Side chains at the interface of a nanobody and a cupredoxin-like protein

The starting design is a nanobody modelled against strands and loops of an EfeO-type cupredoxin-like domain-containing protein from Pseudomonadota.

Target sequence: MKLSLIAATLLLSMTGTAVARDLSTFTLVVKNHVYQPDELKVPAGTKFKLIVRNEDPTPEEFESTDFNREKIVLPNSSITVYVGPLRAGSYGFFGDFHQATAQGRLIAE

Starting nanobody: QLQLVESGGGLVQAGGSMRLSCAASRNIDYYIMGWHRQAPGKQRELVAKIWQGAADYADSVKGRFTISRDNTKNTVYLQMNSLKVEDTAVYYCAAVSIFIARRYWGQGTQVTVSS

A model of the two together, with the target as the first chain:
């Protein structure tokens, strides 16, 4: 019996497990050269952790001039990006290899 | 500093083929290699990129262009088949370091497709 326990991969790591000393953690996924979600709400005024997962078979570059980040995400891999504190506002990011489609914003509030 | 030198451009008739080469001044094992092009009056656009054996292409060239690399020669190639007049551009070789996301560019080679 082969039970593929996809339920075991439940969002445990993503379900808002904020603790007093841990940074809030958010996830972006790039797939089919599109960032998902393309608008992500984040806390203003505090540092947070952003996990960027590349589900495509080719590399992507997570880039923002608005919050000064630029990192390569290799195929089928994830990176961790520390961001903030940001003042309340909207901050763009993009995938440099697929700028026409891989676009998004952080909404600090 | 990584230097990239393109060659193989020139004049070609529509429907024809051409192969571009890009010689790198040092080992390219840890670089994402690619080709970009810039047509007159347009912005530079990605044409193809390759990481190890995985290649990706702009929609406008899929099925007609093939990127490949020979790491023993520190060289990247772009095979261009079924060329169209709209493929006319300066073609640039690019390398992106996987460690620091730094981009290096060649000087460019002109490709002109006549009808």
């Amino acid at each position: 019996m082969k039970l593929s326990l996809i339920a075991a991969t439940l969002l445990l790591s993503m379900t808002g497990t904020a603790v007093a000393r841990d940074l809030s953690t958010f996830t972006l996924v790039v797939k089919n050269h599109v960032y998902q979600p393309d608008e992500l709400k984040v806390p203003a005024g505090t540092k947070f952790k952003l996990i960027v997962r590349n589900e495509d078979p080719t590399p992507e570059e997570f880039e923002s001039t608005d919050f000064n980040r630029e990192k390569i995400v290799l195929p089928n891999s994830s990176i961790t990006v520390y961001v903030g504190p940001l003042r309340a506002g909207s901050y763009g990011f993009f995938g440099d290899f697929h700028q026409a489609t891989a676009q998004g914003r952080l909404i600090a509030e | 500093q990584l230097q990239l030198v393109e060659s193989g451009g020139g004049l070609v008739q529509a429907g024809g083929s051409m192969r571009l080469s890009c010689a790198a001044s040092r080992n390219i094992d840890y670089y994402i290699m690619g080709w970009h092009r810039q047509a007159p009056g347009k912005q530079r656009e990605l044409v193809a990129k390759i990481w190890q054996g995985a290649a990706d292409y702009a929609d406008s060239v899929k099925g007609r262009f093939t990127i490949s690399r020979d790491n023993t020669k520190n060289t990247v190639y772009l095979q261009m088949n079924s060329l169209k007049v709209e493929d006319t551009a300066v073609y640039y070789c690019a390398a992106v370091s996987i460690f620091i996301a730094r981009r290096y560019w060649g000087q460019g080679t002109q490709v002109t497709v006549s009808s």

Numbering runs sequentially along each chain, not by an antibody scheme. The binder's Ile32, Leu46, Lys49, Trp51 and Val96 cover a nonpolar patch formed by target Pro59, Ile72, Leu74, Pro75 and Phe97. Binder Lys49 and Asp56 add hydrogen bonds, and Arg103 adds salt bridges. All structures and binding effects here are computed and would need confirming by experiment. Each variant is built on and compared with the reference, the best design so far.

Is I32V+I98L worth synthesizing for tighter binding? No, it is predicted to bind worse. In CDR1, Ile32 rests against target Pro59, Ile72 and Phe97, while CDR3's Ile98 grazes target Ile72 and Leu74. The variant has no reliable pose, and this pair alone cannot separate the mutations' effects.

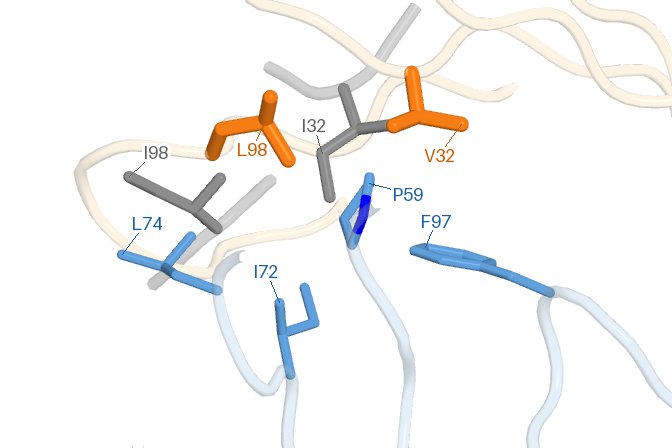
I32V+I98L, with old side chains gray, new ones orange, and target Pro59, Ile72, Leu74 and Phe97 blue. Each close-up shows one of several predicted models, with close polar atoms joined by dashes; the text follows the consensus of the predictions, so the two can differ.

If V96P were the only change, would binding stay the same? No, it is expected to decrease. Val96 in CDR3 lies against target Ile72 and Phe97, and with proline the binder's placement becomes uncertain. Proline lacks a backbone NH and may distort the base of the loop.

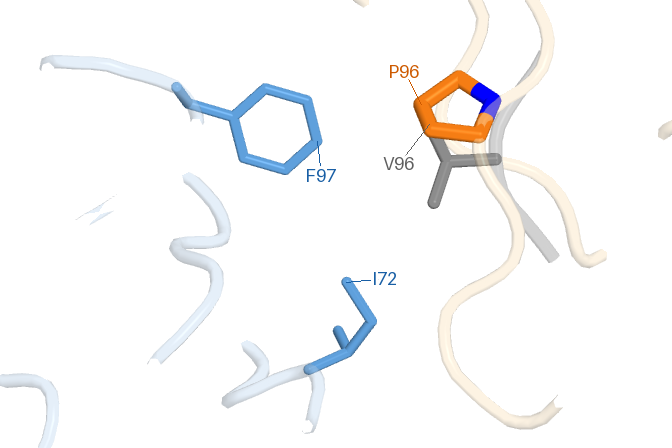
V96P overlaid on the reference pose, with target Ile72 and Phe97.

Would W51Y+A54G hurt the binder's grip? Yes, modelled binding weakens. In CDR2, Trp51 spans target Pro59, Leu74 and Pro75, and Ala54 brushes target Pro57 and Thr58. No dependable pose emerges; a smaller ring or a more flexible backbone could be responsible.

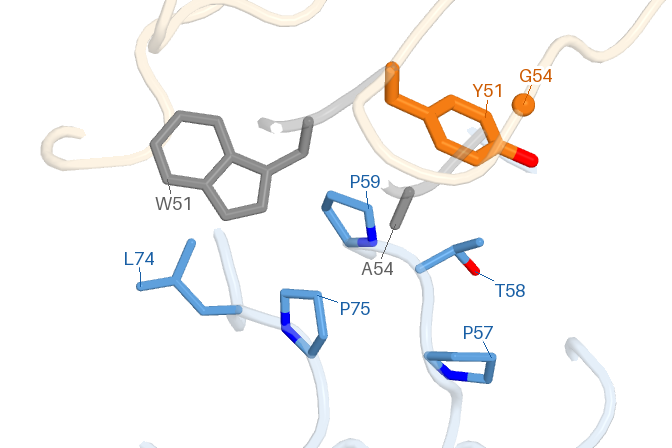
W51Y+A54G with target Pro57, Thr58, Pro59, Leu74 and Pro75.

Is I32W+D56I likely to strengthen binding? No, the prediction is weaker binding, with no clear pose. Tryptophan may crowd the space Ile32 fills beside target Phe97. Isoleucine cannot make the hydrogen bonds that CDR2's Asp56 forms with target His33 and His98. Either could matter.

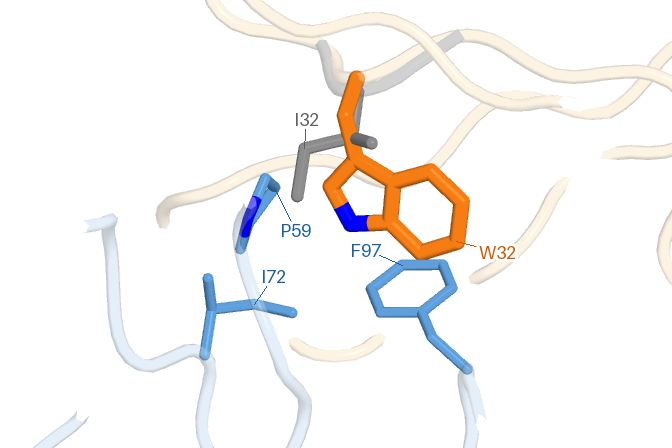
I32W overlaid on the reference pose, with target Pro59, Ile72 and Phe97.

Does W51L+R103K cost any binding? Yes, predicted binding falls. Leucine removes the broad ring lying against the target's prolines, and lysine replaces the CDR3 arginine that pairs with target Glu61 and Asp96. The charge survives, but the new contacts cannot be established.

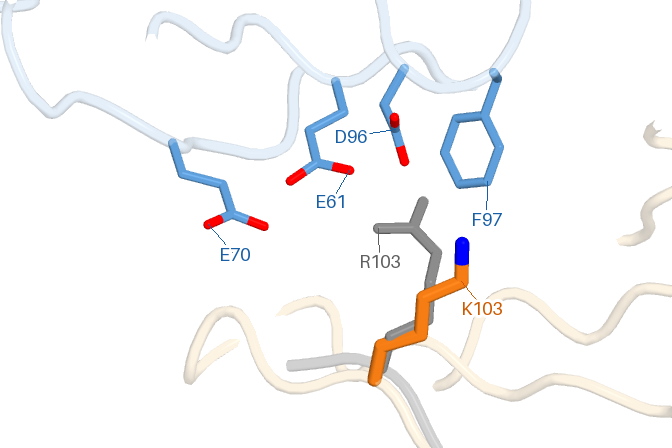
R103K overlaid on the reference pose, with target Glu61, Glu70, Asp96 and Phe97.

True or false: I32V alone would outperform the reference. False, it is predicted to underperform, and its pose is uncertain. Valine is just one carbon smaller, which suggests a precise fit against target Pro59, Ile72 and Phe97. This mutation could suffice to explain the I32V+I98L result.

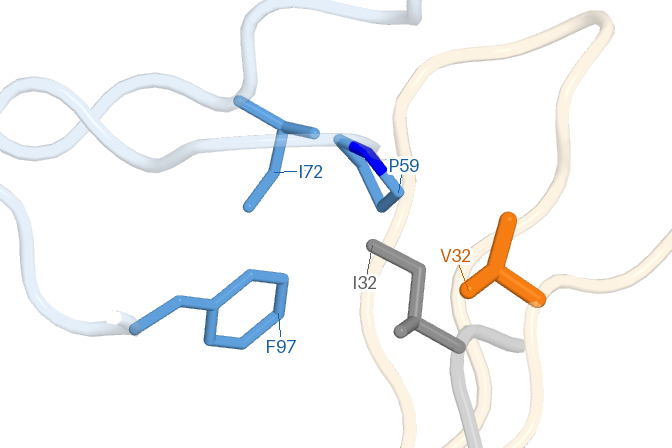
I32V with target Pro59, Ile72 and Phe97.

Is D56T worth making if the goal is higher affinity? No, computed binding is worse. Asp56 leans on target Thr58 and hydrogen-bonds to target His33 and His98, whereas the variant cannot be placed reliably. Threonine probably lacks the reach or charge these histidines favor.

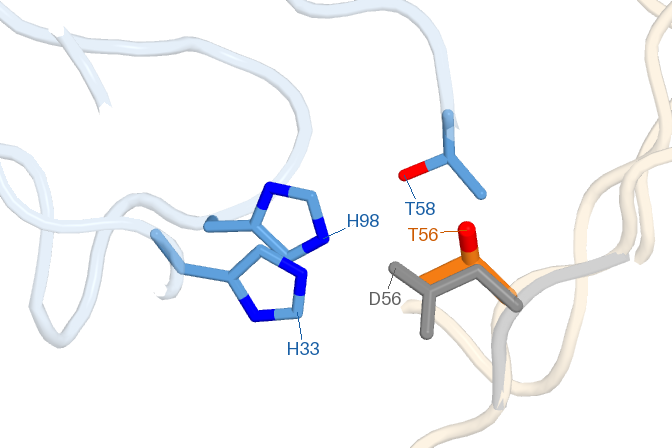
D56T overlaid on the reference pose, with target His33, Thr58 and His98.

With I98L+A101N as the only difference, would binding hold level? No, it is predicted to drop. Ala101 in CDR3 nestles against target Glu70 and Ile72, where asparagine may be too large. With the pose unresolved, reshaping Ile98 near target Leu74 could also contribute.

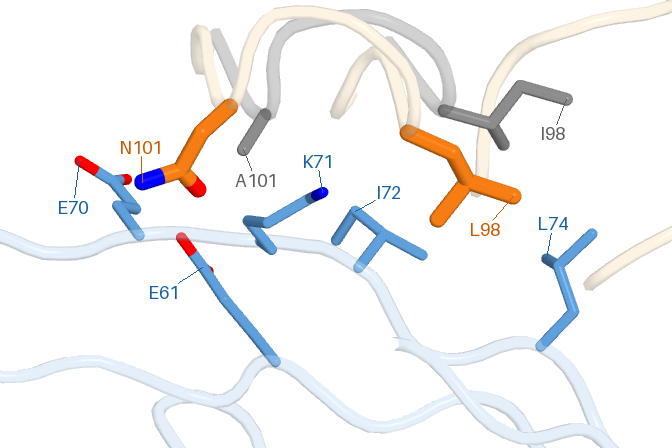
I98L+A101N overlaid on the reference pose, with target Glu70, Lys71, Ile72 and Leu74.

Would A101Y+R103N loosen the binder's hold? Yes, weaker binding is expected. Tyrosine puts a ring where a methyl group met target Glu70 and Ile72, and neutral asparagine cannot keep the salt bridges to target Glu61 and Asp96. Both are plausible causes, and no trustworthy pose distinguishes them.

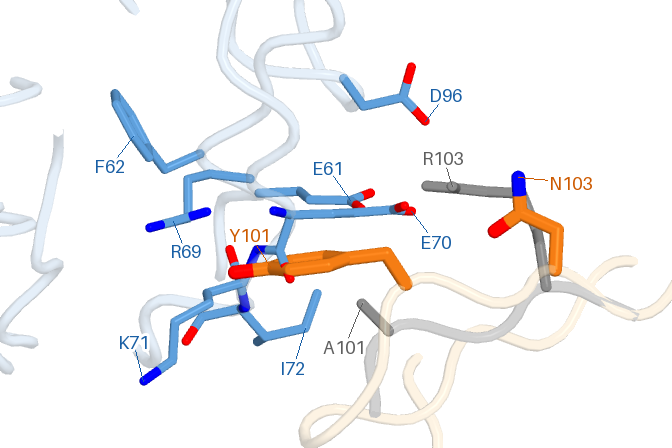
A101Y+R103N overlaid on the reference pose, with target Glu61, Glu70, Ile72 and Asp96.

Is R103K alone likely to strengthen binding? No, it is predicted to be about neutral and is not kept. Lysine retains the salt bridges to target Glu61 and Asp96 and adds target Glu63 and Glu70, while binder Lys49 loses its hydrogen bond to target His98. Positive charge seems to be what matters, making W51L the likelier cause of the W51L+R103K loss.

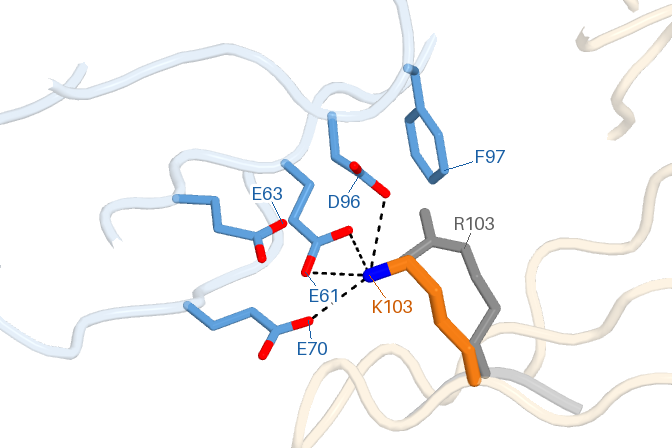
R103K with target Glu61, Glu63, Glu70, Asp96 and Phe97.

Does A101R cost anything? Yes, modelled binding declines. Alanine's close fit against target Glu70 and Ile72 gives way to an uncertain pose. Although arginine complements the nearby acids in charge, the site appears to have little room, consistent with the asparagine and tyrosine variants.

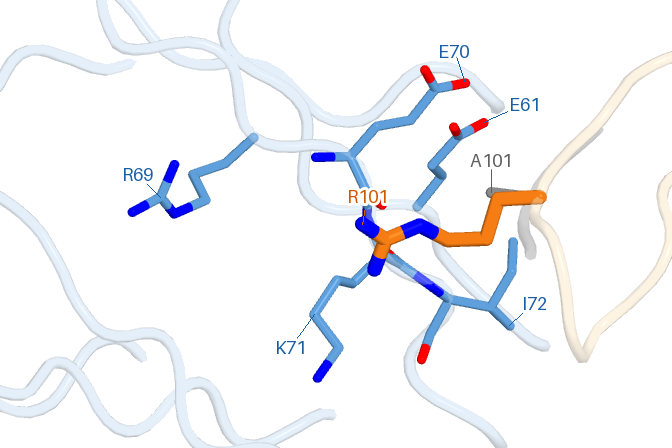
A101R overlaid on the reference pose, with target Glu61, Glu70 and Ile72.

True or false: I100T would bind better than the reference. True, as predicted by the computation, and this variant becomes the reference. Neither side chain at this CDR3 position makes lasting contact with the target, so the contacts do not explain the gain.

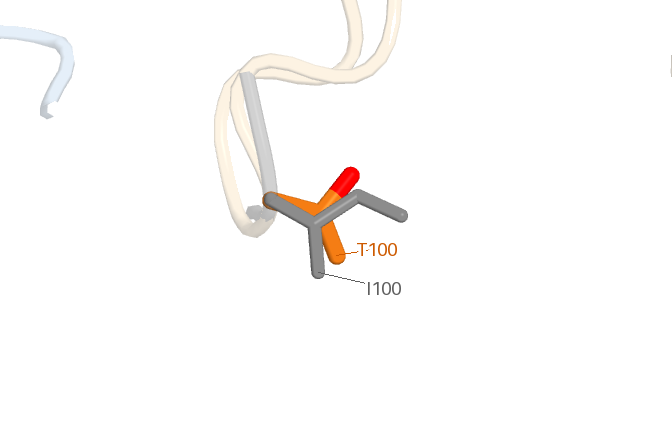
I100T, with no target residue near enough to be drawn.

Is S97T+I98A worth synthesizing for a tighter complex? No, it is expected to bind worse. Binder residue 97 skims target Ile72 either way. Ile98 now packs against target Leu74, which alanine only grazes. That loss may outweigh new hydrogen bonds from binder Lys49 to the target's Pro59 backbone and from binder Asp56 to target Thr58.

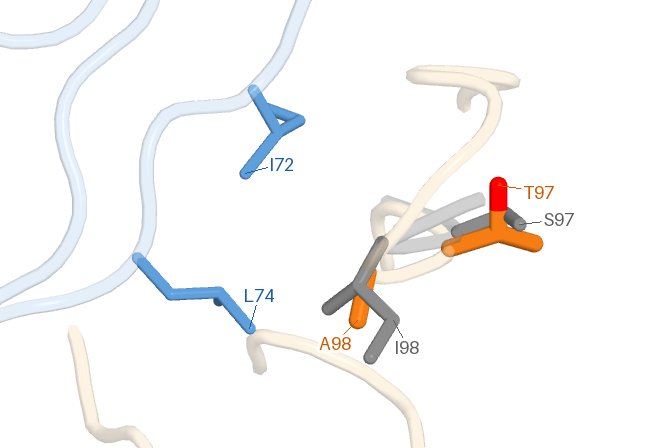
S97T+I98A with target Ile72 and Leu74.

If A54I were the only change, would binding remain the same? Yes, predicted binding is about equal, and the reference stays. Isoleucine, like alanine, only brushes target Pro57 and Thr58, suggesting a tolerant edge position. Binder Lys49 loses a hydrogen bond to target Thr58 at no apparent cost.

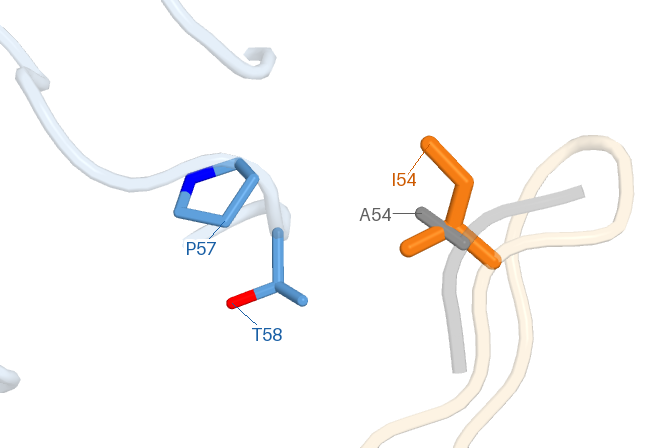
A54I with target Pro57 and Thr58.

Would I32L hurt the binder's grip? Yes, modelled binding is far weaker, with no credible pose. Leucine matches isoleucine in size but branches farther from the backbone. The fit against target Pro59, Ile72 and Phe97 therefore seems to depend on shape as well as volume.

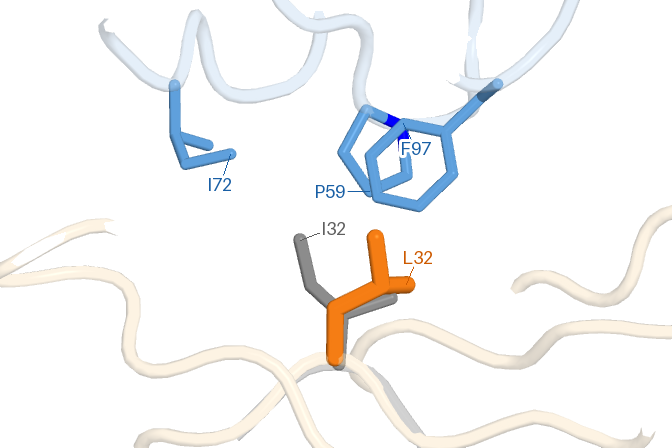
I32L overlaid on the reference pose, with target Pro59, Ile72 and Phe97.

Is A54V+D56E likely to tighten binding? No, the computed effect is roughly neutral, and neither mutation is kept. Val54 stays peripheral. Glu56 keeps aspartate's packing against target Thr58 and its hydrogen bond to target His98, but not the bond to His33. Binder Lys49 loses contact with target Thr58 and Pro59. An acid that reaches target His98 may be enough.

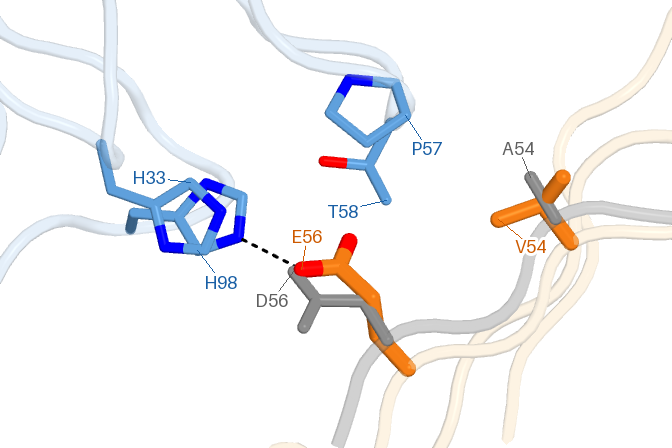
A54V+D56E with target His33, Pro57, Thr58 and His98.

Does V96E cost any binding? Yes, the predicted loss is large, and the pose becomes unreliable. Glutamate probably buries a charge where valine met target Ile72 and Phe97, and nearby target Glu61 may repel it.

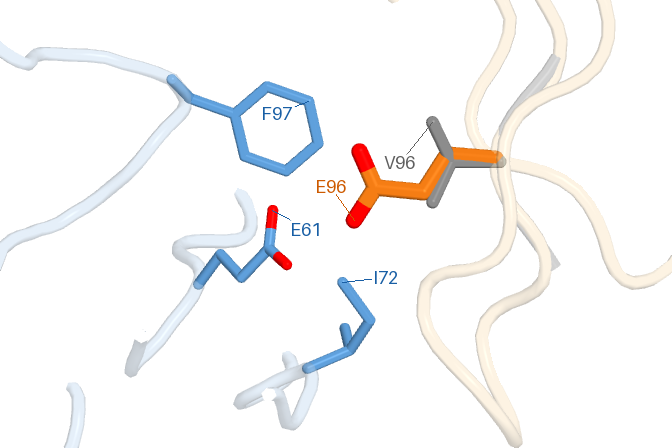
V96E overlaid on the reference pose, with target Glu61, Ile72 and Phe97.

True or false: G53T+V96T would outperform the reference. True, it is predicted to bind far better, and both mutations are kept. Thr96, shaped much like valine, stays against target Phe97 but leaves target Ile72. Residue 53 in CDR2 has no persistent contact before or after. Binder Lys49 gains a hydrogen bond to the target's Pro59 backbone, and Arg103 now rests on target Phe97. The loops may settle more favorably, but neither mutation can be credited alone.

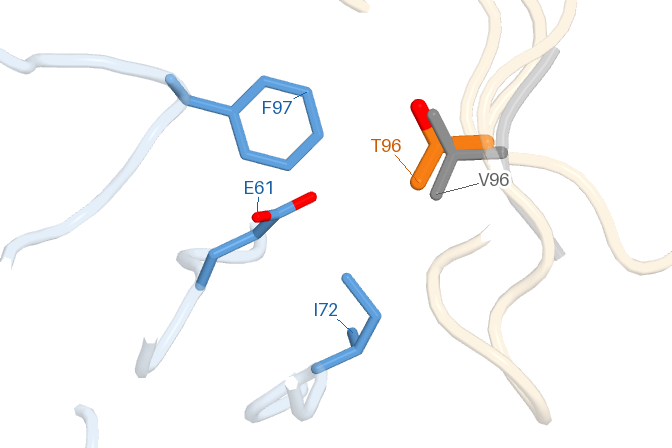
V96T with target Glu61, Ile72 and Phe97.

The best design overall carries G53T+V96T+I100T. It has a confidently modelled interface and is predicted to bind far better than the start.

Final sequence: QLQLVESGGGLVQAGGSMRLSCAASRNIDYYIMGWHRQAPGKQRELVAKIWQTAADYADSVKGRFTISRDNTKNTVYLQMNSLKVEDTAVYYCAATSIFTARRYWGQGTQVTVSS

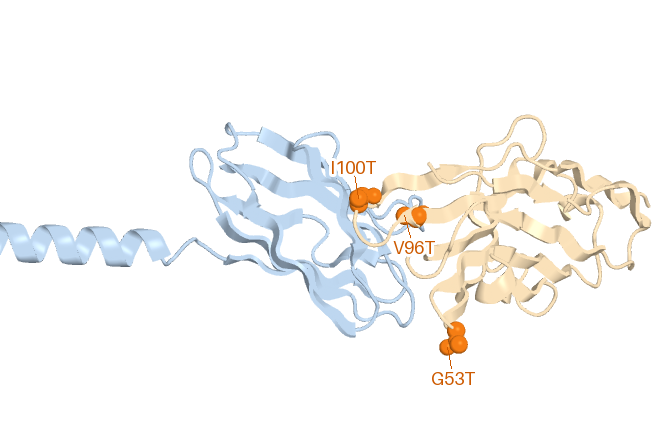
The final complex, with the target pale blue, the binder pale orange and side chains that differ from the start as orange spheres.

For this target, the predictions favor closely fitted packing flanked by complementary charges. On the binder, that means isoleucine at 32, a small residue at 101 and a compact, beta-branched one at 96, with Leu46 and Lys49 against target Phe97. Trp51 and Ile98 look worth keeping, though they change only in paired mutations. Position 56 favors an acid facing the target's histidines, and 103 a positive charge facing its carboxylates. Threonine is favored at 100, and at 53 and 96 together, while 54 tolerates extra bulk. The changes to avoid, as modelled, are reshaping 32, enlarging 101, removing the charge at 56 or probably 103, and placing proline or glutamate at 96.